Student: What is the target, and where does the antibody sit?

Tutor: It is a bacterial ASCH domain-containing protein. The site spans a helical surface and an adjoining patch of strand and loop. All structures here are predictions, and each verdict on binding is computed from them, not measured.

Student: Here is the target sequence: MRVMRIRRPSYDAIMAGQKTLEVRVGYDHIKRYQGGEVIQLETSGASATLRIKAIRTYANFEEMLAVEEWQKIAPDAGDASTALRLIREIYPPEKEALGVYVFEVEPVTD

The starting antibody Fv is: VH: EVQLVESGGGVVQPGRSLRLSCAASGFTYKVYALHWVRQAPGRGLEWVAVIYIVIGSTHYVDSVKGRFTISRDNSKNTLYLQMNSLRAEDTAVYFCASQHRKDGITETYWGQGTLVTVSS VL: DIQMTQSPSSLSASVGDRVTITCRASQSVLQFLNWYQQKPGKAPNLLIFAASNLQSGVPSRFSGSGSGTEFTLTISSLQPEDFAAYYCLQYQAYPYTFGQGTRLEIK

Here is the predicted structure of the unmutated complex.
């Protein structure tokens, strides 16, 4: 089972059902995930099991935010322009150029 | 249903301006990007510009930067291309195109094109 | 700008032939490449998006493959209605750029 590490606020937003979309760039390890895969989501002091419902790819964050609901990516951003700015603070242009991967995820329930 | 109709083409002298319009109908809530693409007579396709609906950002091919402006009506029914300082090499059929998301699938729709001829 | 080079520039083929058209990028465009068909006097029509995904309503005889710098559009059994121009488009980086086109003529 692959492990995906995430910051605590994003972990909490996923577990609260507010965030369903996780954004990454095209590092080699990111490209290995598959739709339908069950993964372990980890943060400091917590972990959960998620299912990857779908993986979508985009050439850049502008295209991604034109298609995806920014509220499901960054629920506290307030608007799409702020979500874009926040994501680009994490990923500089050379990382964005690797391609954008959106993971649609849901907690696995028993 | 989705229908795009370009207008505003014509014959103009170099250095003049034209404004192209693309009237849209039958759209769902899922339009996310609008493009202009041109084709010189007997030549291939050239991408000109894009506007993204939610972000409002725009991008242009280098040959038109500073001369052309892509925009849309606040009512979101009409796409525009303001073309200033026209040159002979801008002569082309201009197509508008829209990108839509429908049930997780991207679809693209095109207008019929409008001819712009720049000549003395 | 990323240069897109198609080959061949033109070809003639018979109904039933397998046809391949290639597109080469001057730098990697990852999978961000579309294929379009354009019939005379008409707007282009999307065939393949993201290198290999068949657009809804496009016949299954069309397929796309490749990534990075080398891409191929294949028509597995040519039909009379496939007489057209074909273009690749990269959208990895602005400005988006088309290949110069391939004119397919039916014998």
């Amino acid at each position: 089972m692959r492990v995906m590490r995430i910051r605590r606020p994003s972990y909490d937003a996923i577990m609260a059902g507010q965030k369903t979309l996780e954004v990454r760039v095209g590092y080699d390890h990111i490209k290995r995930y598959q739709g339908g895969e069950v993964i372990q989501l980890e943060t400091s002091g917590a972990s959960a099991t998620l299912r990857i419902k779908a993986i979508r790819t985009y050439a850049n964050f502008e295209e991604m935010l034109a298609v995806e609901e920014w509220q499901k990516i960054a629920p506290d951003a307030g608007d799409a322009s702020t979500a874009l700015r926040l994501i680009r603070e994490i990923y500089p242009p050379e990382k964005e150029a690797l391609g954008v991967y959106v993971f649609e995820v849901e907690p696995v329930t028993d | 249903e989705v229908q795009l109709v370009e207008s505003g083409g014509g014959v103009v002298q170099p250095g003049r301006s034209l404004r192209l319009s693309c009237a849209a109908s039958g759209f769902t809530y899922k339009v996310y990007a609008l493009h202009w693409v041109r084709q010189a007579p007997g030549r291939g396709l050239e991408w000109v510009a894009v506007i993204y609906i939610v972000i409002g950002s725009t991008h242009y091919v280098d040959s038109v930067k500073g001369r052309f402006t892509i925009s849309r009506d606040n009512s979101k029914n009409t796409l525009y291309l303001q073309m200033n300082s026209l040159r002979a090499e801008d002569t082309a059929v201009y197509f508008c195109a829209s990108q839509h998301r429908k049930d997780g699938i991207t679809e693209t729709y095109w207008g019929q094109g409008t001819l712009v001829t720049v000549s003395s | 700008d990323i240069q897109m080079t198609q080959s061949p520039s033109s070809l003639s083929a018979s109904v039933g032939d397998r046809v391949t058209i290639t597109c080469r990028a001057s730098q990697s465009v990852l999978q961000f490449l579309n294929w379009y068909q354009q019939k005379p006097g008409k707007a282009p029509n999307l065939l393949i998006f993201a290198a290999s995904n068949l657009q809804s309503g496009v016949p299954s005889r069309f397929s796309g493959s490749g990534s990075g710098t080398e891409f191929t559009l294949t028509i597995s059994s040519l039909q009379p209605e496939d007489f057209a121009a074909y273009y690749c488009l990269q959208y990895q980086a602005y400005p988006y750029t088309f290949g110069q086109g391939t004119r397919l003529e039916i014998k």

How do we name positions?

Tutor: Numbering is sequential along each chain. HC and LC mark the antibody's heavy and light chains, and unmarked residues belong to the target. Each mutant is compared with the working design, the best so far.

Student: What does LC Q31N + F32H do?

Tutor: It is predicted to diminish binding sharply. In CDR-L1, LC Gln31 only grazes Thr57 and Tyr101, while LC Phe32 lies against Tyr58, Ala59 and Gly99. The mutant cannot be placed reliably, so its contacts are unknown. Trading a hydrophobic ring for polar histidine is a plausible cause.

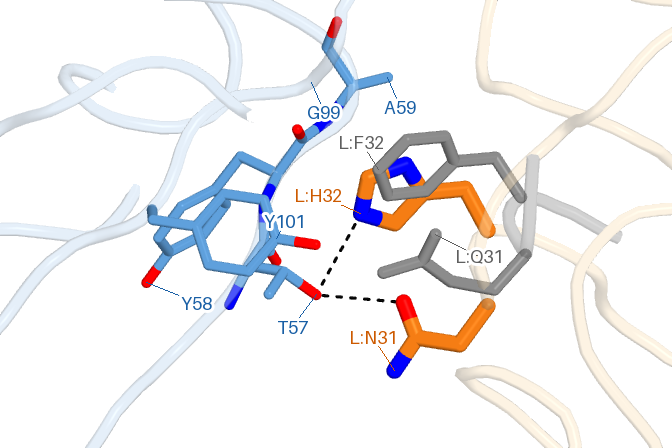
LC Q31N + F32H near Thr57, Tyr58, Ala59 and Gly99, with old side chains gray, new ones orange and target residues blue. Dashes in these pictures mark polar contacts in a single prediction; only those that persist from model to model count as bonds in the text.

Student: And LC L30I + Q31N?

Tutor: Predicted affinity falls. LC Ile30 touches Leu98 as leucine does, but the shorter LC Asn31 loses glutamine's faint contacts. Either altered branching or reduced reach could be responsible.

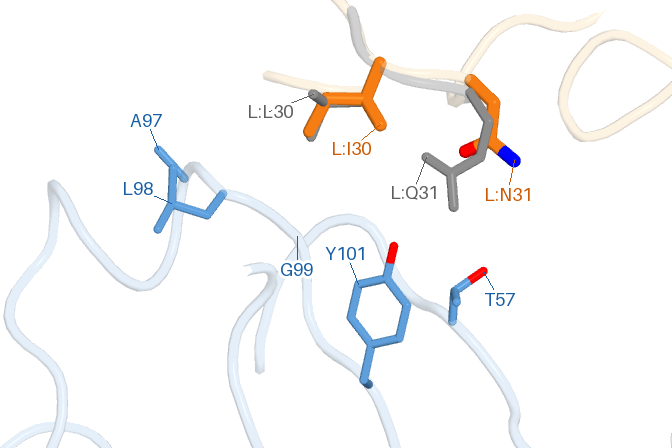
LC L30I + Q31N near Thr57, Leu98 and Tyr101.

Student: What about HC I55L + LC Y96Q?

Tutor: The modelled interaction gets stronger, and this becomes the working design. In CDR-H2, HC Leu55 keeps isoleucine's contacts with Leu65, Ala80 and Leu84 and adds Glu62. Leucine may fit these helices better, although LC position 96, with no stable contact before or after, could contribute indirectly.

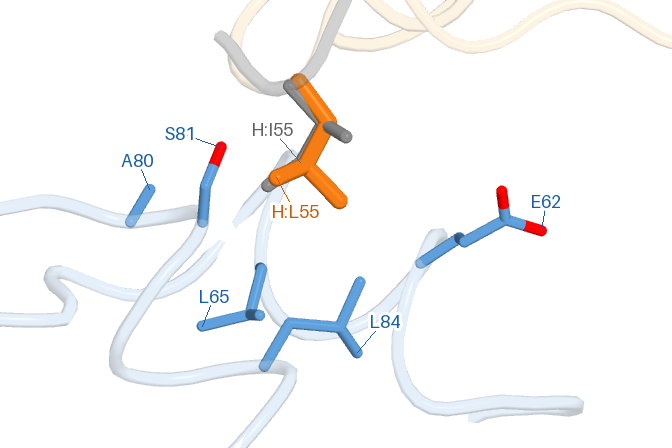
HC I55L among Glu62, Leu65, Ala80 and Leu84.

Student: How does LC Q92K fare?

Tutor: It is predicted to boost binding, and we keep it. In CDR-L3, LC Lys92 preserves glutamine's hydrogen bond to the Ala97 backbone and also rests against that residue. Its longer hydrocarbon stem probably supplies the extra packing.

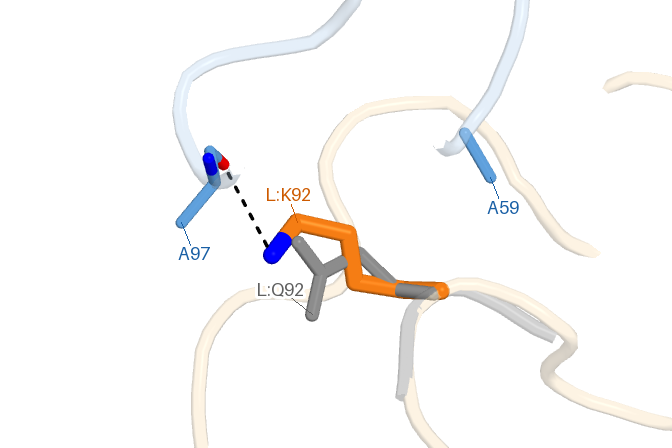
LC Q92K beside Ala59 and Ala97.

Student: What happens with HC L55Y?

Tutor: Predicted affinity falls steeply. HC Tyr55 retains Glu62 but loses Leu65, Ala80 and Leu84, and neighbouring HC Val54 loses Ala66. The rigid ring seems too bulky for the hydrophobic spot that leucine occupies.

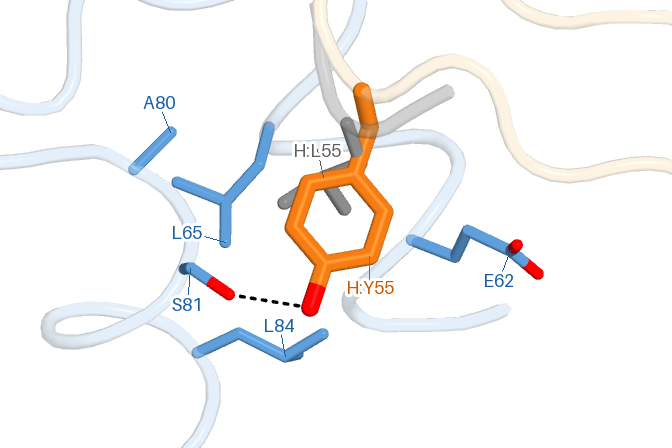
HC L55Y with Glu62, Leu65, Ala80 and Leu84.

Student: And HC Y32N + LC F32V?

Tutor: This is expected to hurt badly. In CDR-H1, HC Asn32 still touches Ala66 and bonds to its backbone, but gives up tyrosine's contact with Val67. LC Phe32 by now covers Thr57, Tyr58, Ala59 and Gly99, whereas valine reaches only Ala59. A hydrogen bond from LC Gln31 to Thr57 also disappears. New bonds to Glu63 and the Thr57 backbone apparently cannot offset these losses.

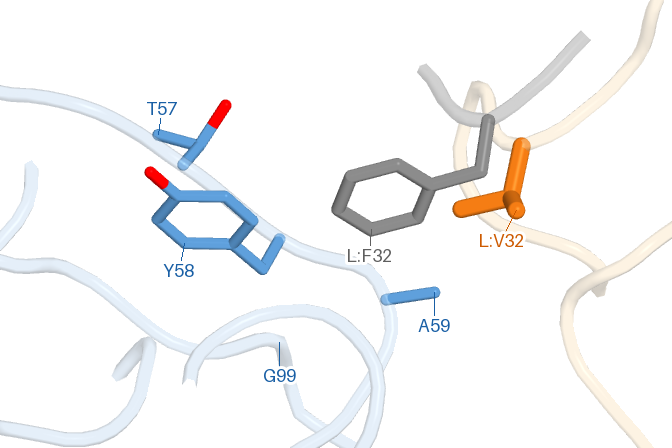
LC F32V against Thr57, Tyr58, Ala59 and Gly99.

Student: Does HC E107K matter?

Tutor: Predicted affinity is essentially unchanged, so the working design stays. Neither side chain at this CDR-H3 position makes lasting contact with the target, which may explain why reversing the charge is tolerated.

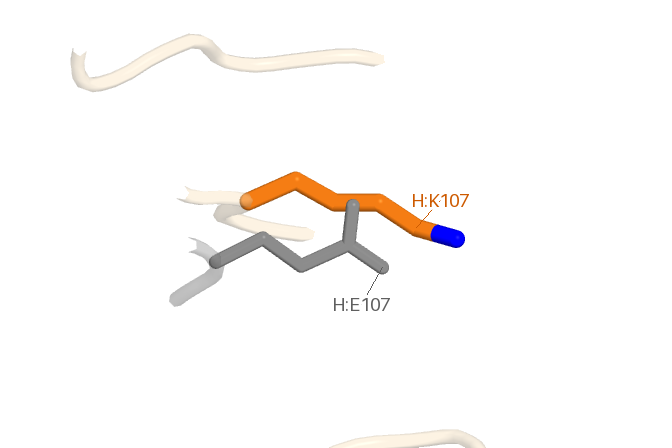
HC E107K, with no target residue close enough to show.

Student: What about LC L30Y?

Tutor: The modelled interaction gets much weaker. LC Tyr30 keeps leucine's contact with Leu98 and adds Ala97, so the contacts do not explain the drop. Touching more of the target need not mean fitting it better.

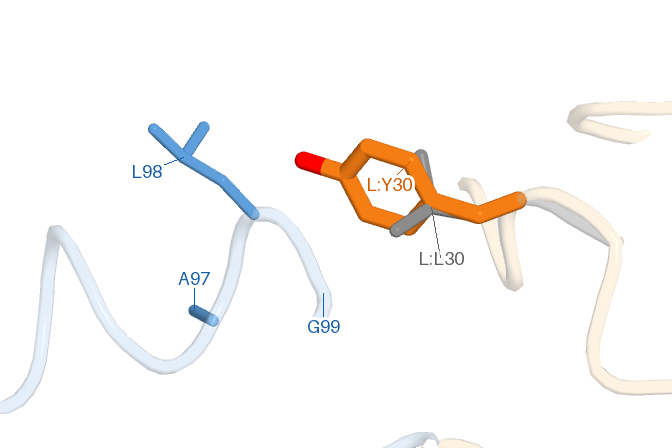
LC L30Y beside Ala97 and Leu98.

Student: How about HC G56D + K102R?

Tutor: The pair is expected to help, and both replacements are carried forward. Neither position, in CDR-H2 and CDR-H3 respectively, holds a steady contact before or after. HC Leu55 exchanges Leu84 for Ser81, and HC Val54 comes off Ala66. That hints at a resettled loop, but leaves the gain unexplained.

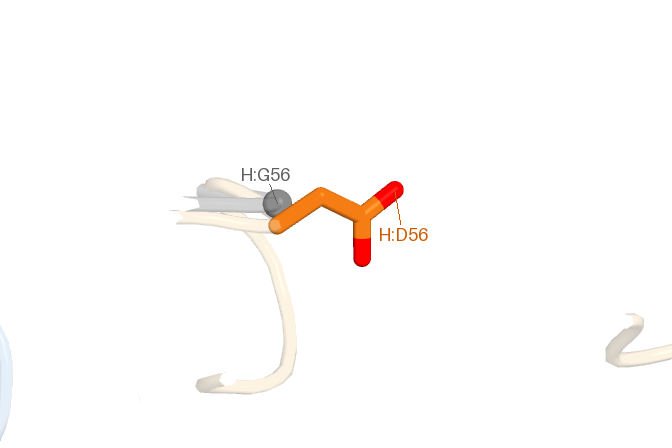
HC G56D, with no target residue near enough to draw.

Student: And HC Y32F + LC F32W?

Tutor: They are predicted to diminish binding. HC Phe32 matches tyrosine's current contacts with Glu63, Ala66 and Val67. LC Trp32, however, loses Gly99, and LC Lys92 loses its bond to Ala97. The larger ring may crowd this patch, though the missing HC hydroxyl could also matter.

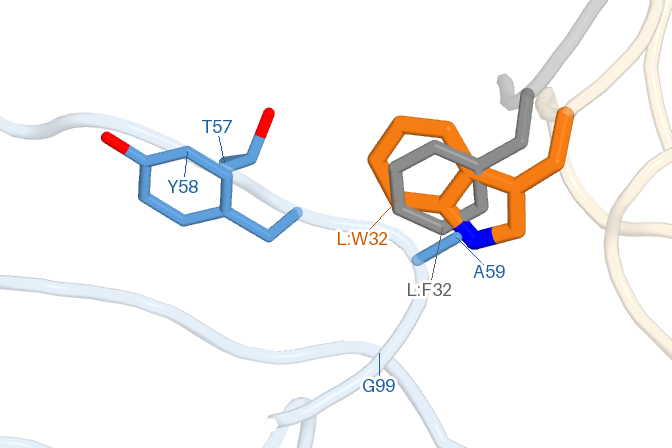
LC F32W against Thr57, Tyr58, Ala59 and Gly99.

Student: What does LC F32L do alone?

Tutor: Predicted affinity falls a long way. LC Leu32 holds Tyr58 and Ala59 but misses Thr57 and Gly99. Packing also disappears between LC Leu30 and Leu98, LC Tyr91 and Ala59, and LC Lys92 and Ala97. Hydrophobicity alone seems insufficient: the flat phenyl ring probably helps seat its neighbours too.

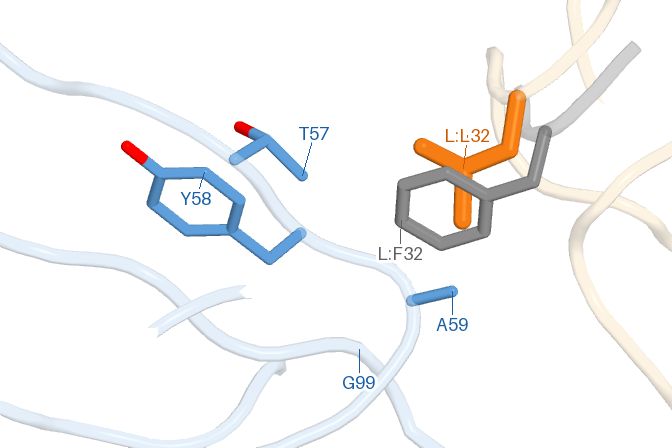
LC F32L with Thr57, Tyr58, Ala59 and Gly99.

Student: What about HC S57Y + LC Y91G?

Tutor: The modelled interaction gets weaker. In CDR-H2, HC Tyr57 reaches Leu84 but forfeits serine's hydrogen bond to Glu62. In CDR-L3, LC Gly91 scarcely meets Ala59, which tyrosine covers, and LC Phe32 slips off Gly99. Either replacement could account for the decline.

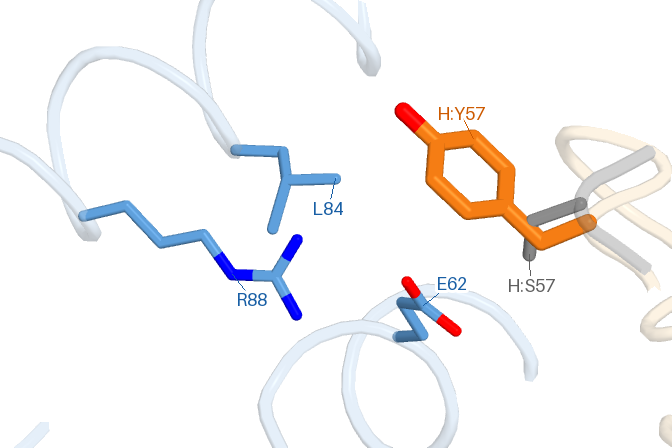
HC S57Y near Glu62, Leu84 and Arg88.

Student: And LC Q31E?

Tutor: It is expected neither to help nor to hurt, and is not kept. LC Glu31 bonds to Thr57 just as glutamine does. The two are equally long and both accept hydrogen bonds, so reach may matter more than charge.

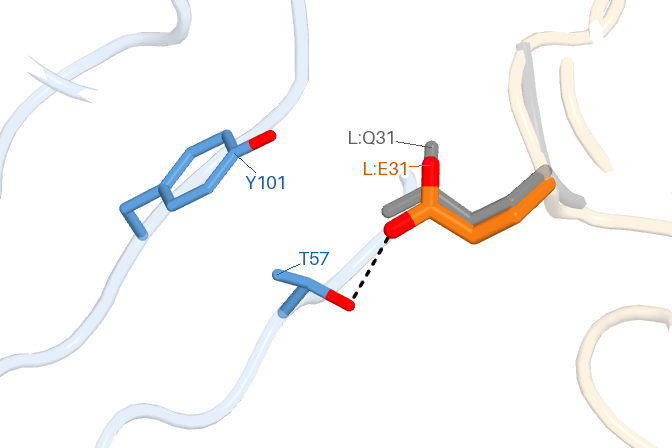
LC Q31E beside Thr57 and Tyr101.

Student: How does HC R101S fare?

Tutor: Predicted affinity holds about level, and the working design stands. Serine at this CDR-H3 position still touches Val67, suggesting that arginine's length and charge add little.

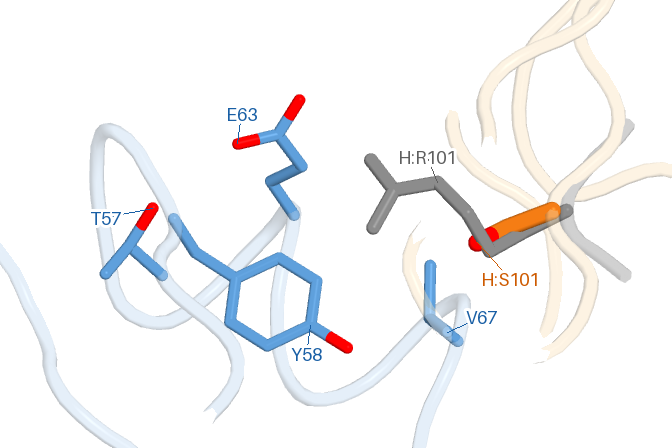
HC R101S near Glu63 and Val67.

Student: What happens with HC L55T + S57R?

Tutor: It is predicted to diminish binding greatly. The small, polar HC Thr55 keeps Ala80 but loses Leu65 and Ser81. HC Arg57 swaps serine's hydrogen bond for a salt bridge with Glu62 and touches Leu84, but approaches the positive Arg88. Lost packing and charge repulsion may both outweigh the bridge.

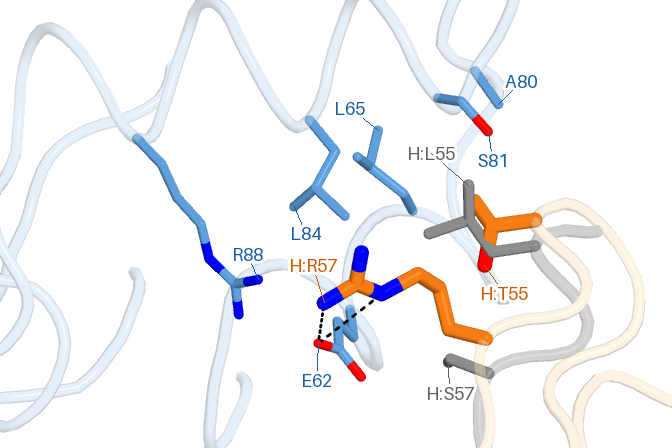
HC L55T + S57R among Glu62, Leu65, Ala80, Leu84 and Arg88.

Student: And HC Y32H + V54A?

Tutor: The modelled interaction stays about as strong, so neither is adopted. HC His32 merely brushes Ala66, giving up tyrosine's broader packing. Where valine makes only glancing contacts, HC Ala54 bonds to Ser81 through its backbone. In CDR-H2, HC Tyr52 also gains a hydrogen bond to Glu63. Gains and losses may cancel.

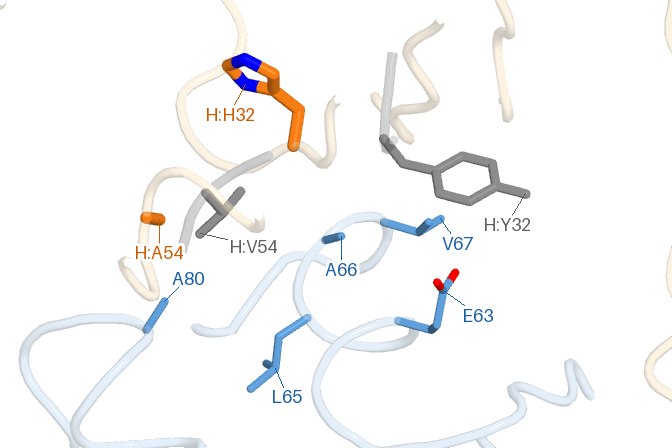
HC Y32H + V54A near Glu63, Ala66, Val67 and Ala80.

Student: What about LC L30V + F32Y?

Tutor: This is expected to hurt severely. The shorter LC Val30 hardly reaches Leu98. LC Tyr32 gains a hydrogen bond to the Tyr58 backbone but loses Thr57. Weaker packing probably outweighs the new bond, though the two replacements' effects cannot be separated.

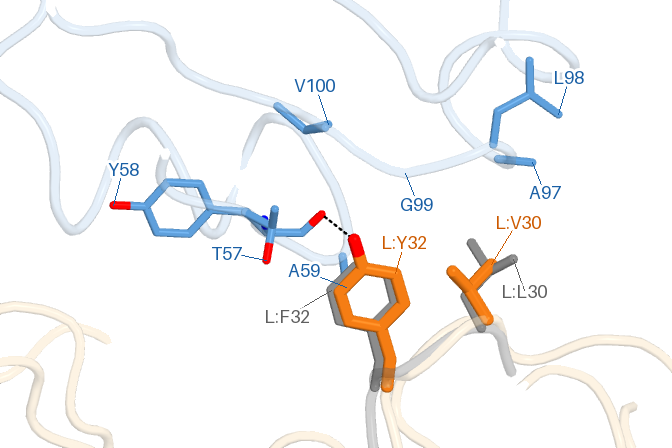
LC L30V + F32Y with Thr57, Tyr58, Leu98 and Gly99.

Student: Which design comes out best?

Tutor: The one carrying HC I55L + G56D + K102R and LC Q92K + Y96Q. Its predicted affinity is far above the starting antibody's, and its interface is modelled with confidence.

Its sequence is: VH: EVQLVESGGGVVQPGRSLRLSCAASGFTYKVYALHWVRQAPGRGLEWVAVIYIVLDSTHYVDSVKGRFTISRDNSKNTLYLQMNSLRAEDTAVYFCASQHRRDGITETYWGQGTLVTVSS VL: DIQMTQSPSSLSASVGDRVTITCRASQSVLQFLNWYQQKPGKAPNLLIFAASNLQSGVPSRFSGSGSGTEFTLTISSLQPEDFAAYYCLQYKAYPQTFGQGTRLEIK

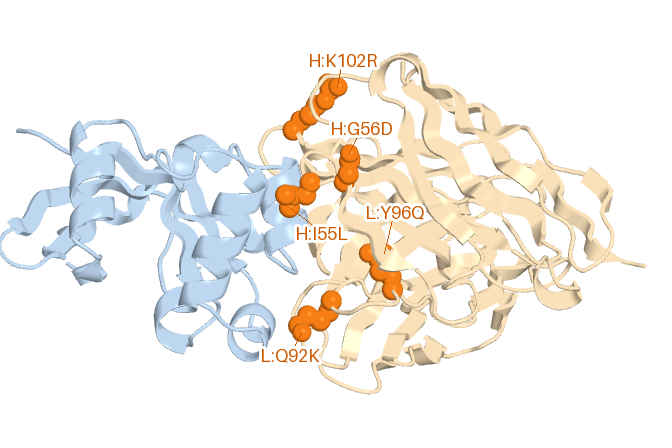
The final complex, with the target pale blue, the antibody pale orange and side chains that differ from the start as orange spheres.

Student: So what does this target want from a binder?

Tutor: The predictions favor closely sized hydrophobic side chains: LC Phe32 across Thr57, Tyr58, Ala59 and Gly99, LC Leu30 on Leu98, and HC Leu55 against Leu65 and Ala80. Every mutant that moves away from these residues fares worse, though many carry a second replacement.

Around them, the predictions favor LC Lys92 bonding and packing at Ala97, and glutamine or glutamate at LC position 31 to reach Thr57. The best design also bonds to Glu62 through HC Ser57 and HC His59, and to Asn60 through LC Tyr94. HC Tyr32 and HC Tyr52 cover Glu63 and Ala66, and LC Tyr91 covers Ala59. HC positions 101 and 107 appear tolerant.

The models argue against tyrosine at LC position 30 or HC position 55, against leucine in place of the LC Phe32 ring, and, less certainly, against positive charge near Arg88. A new hydrogen bond or salt bridge does not seem worth disturbing the central packing.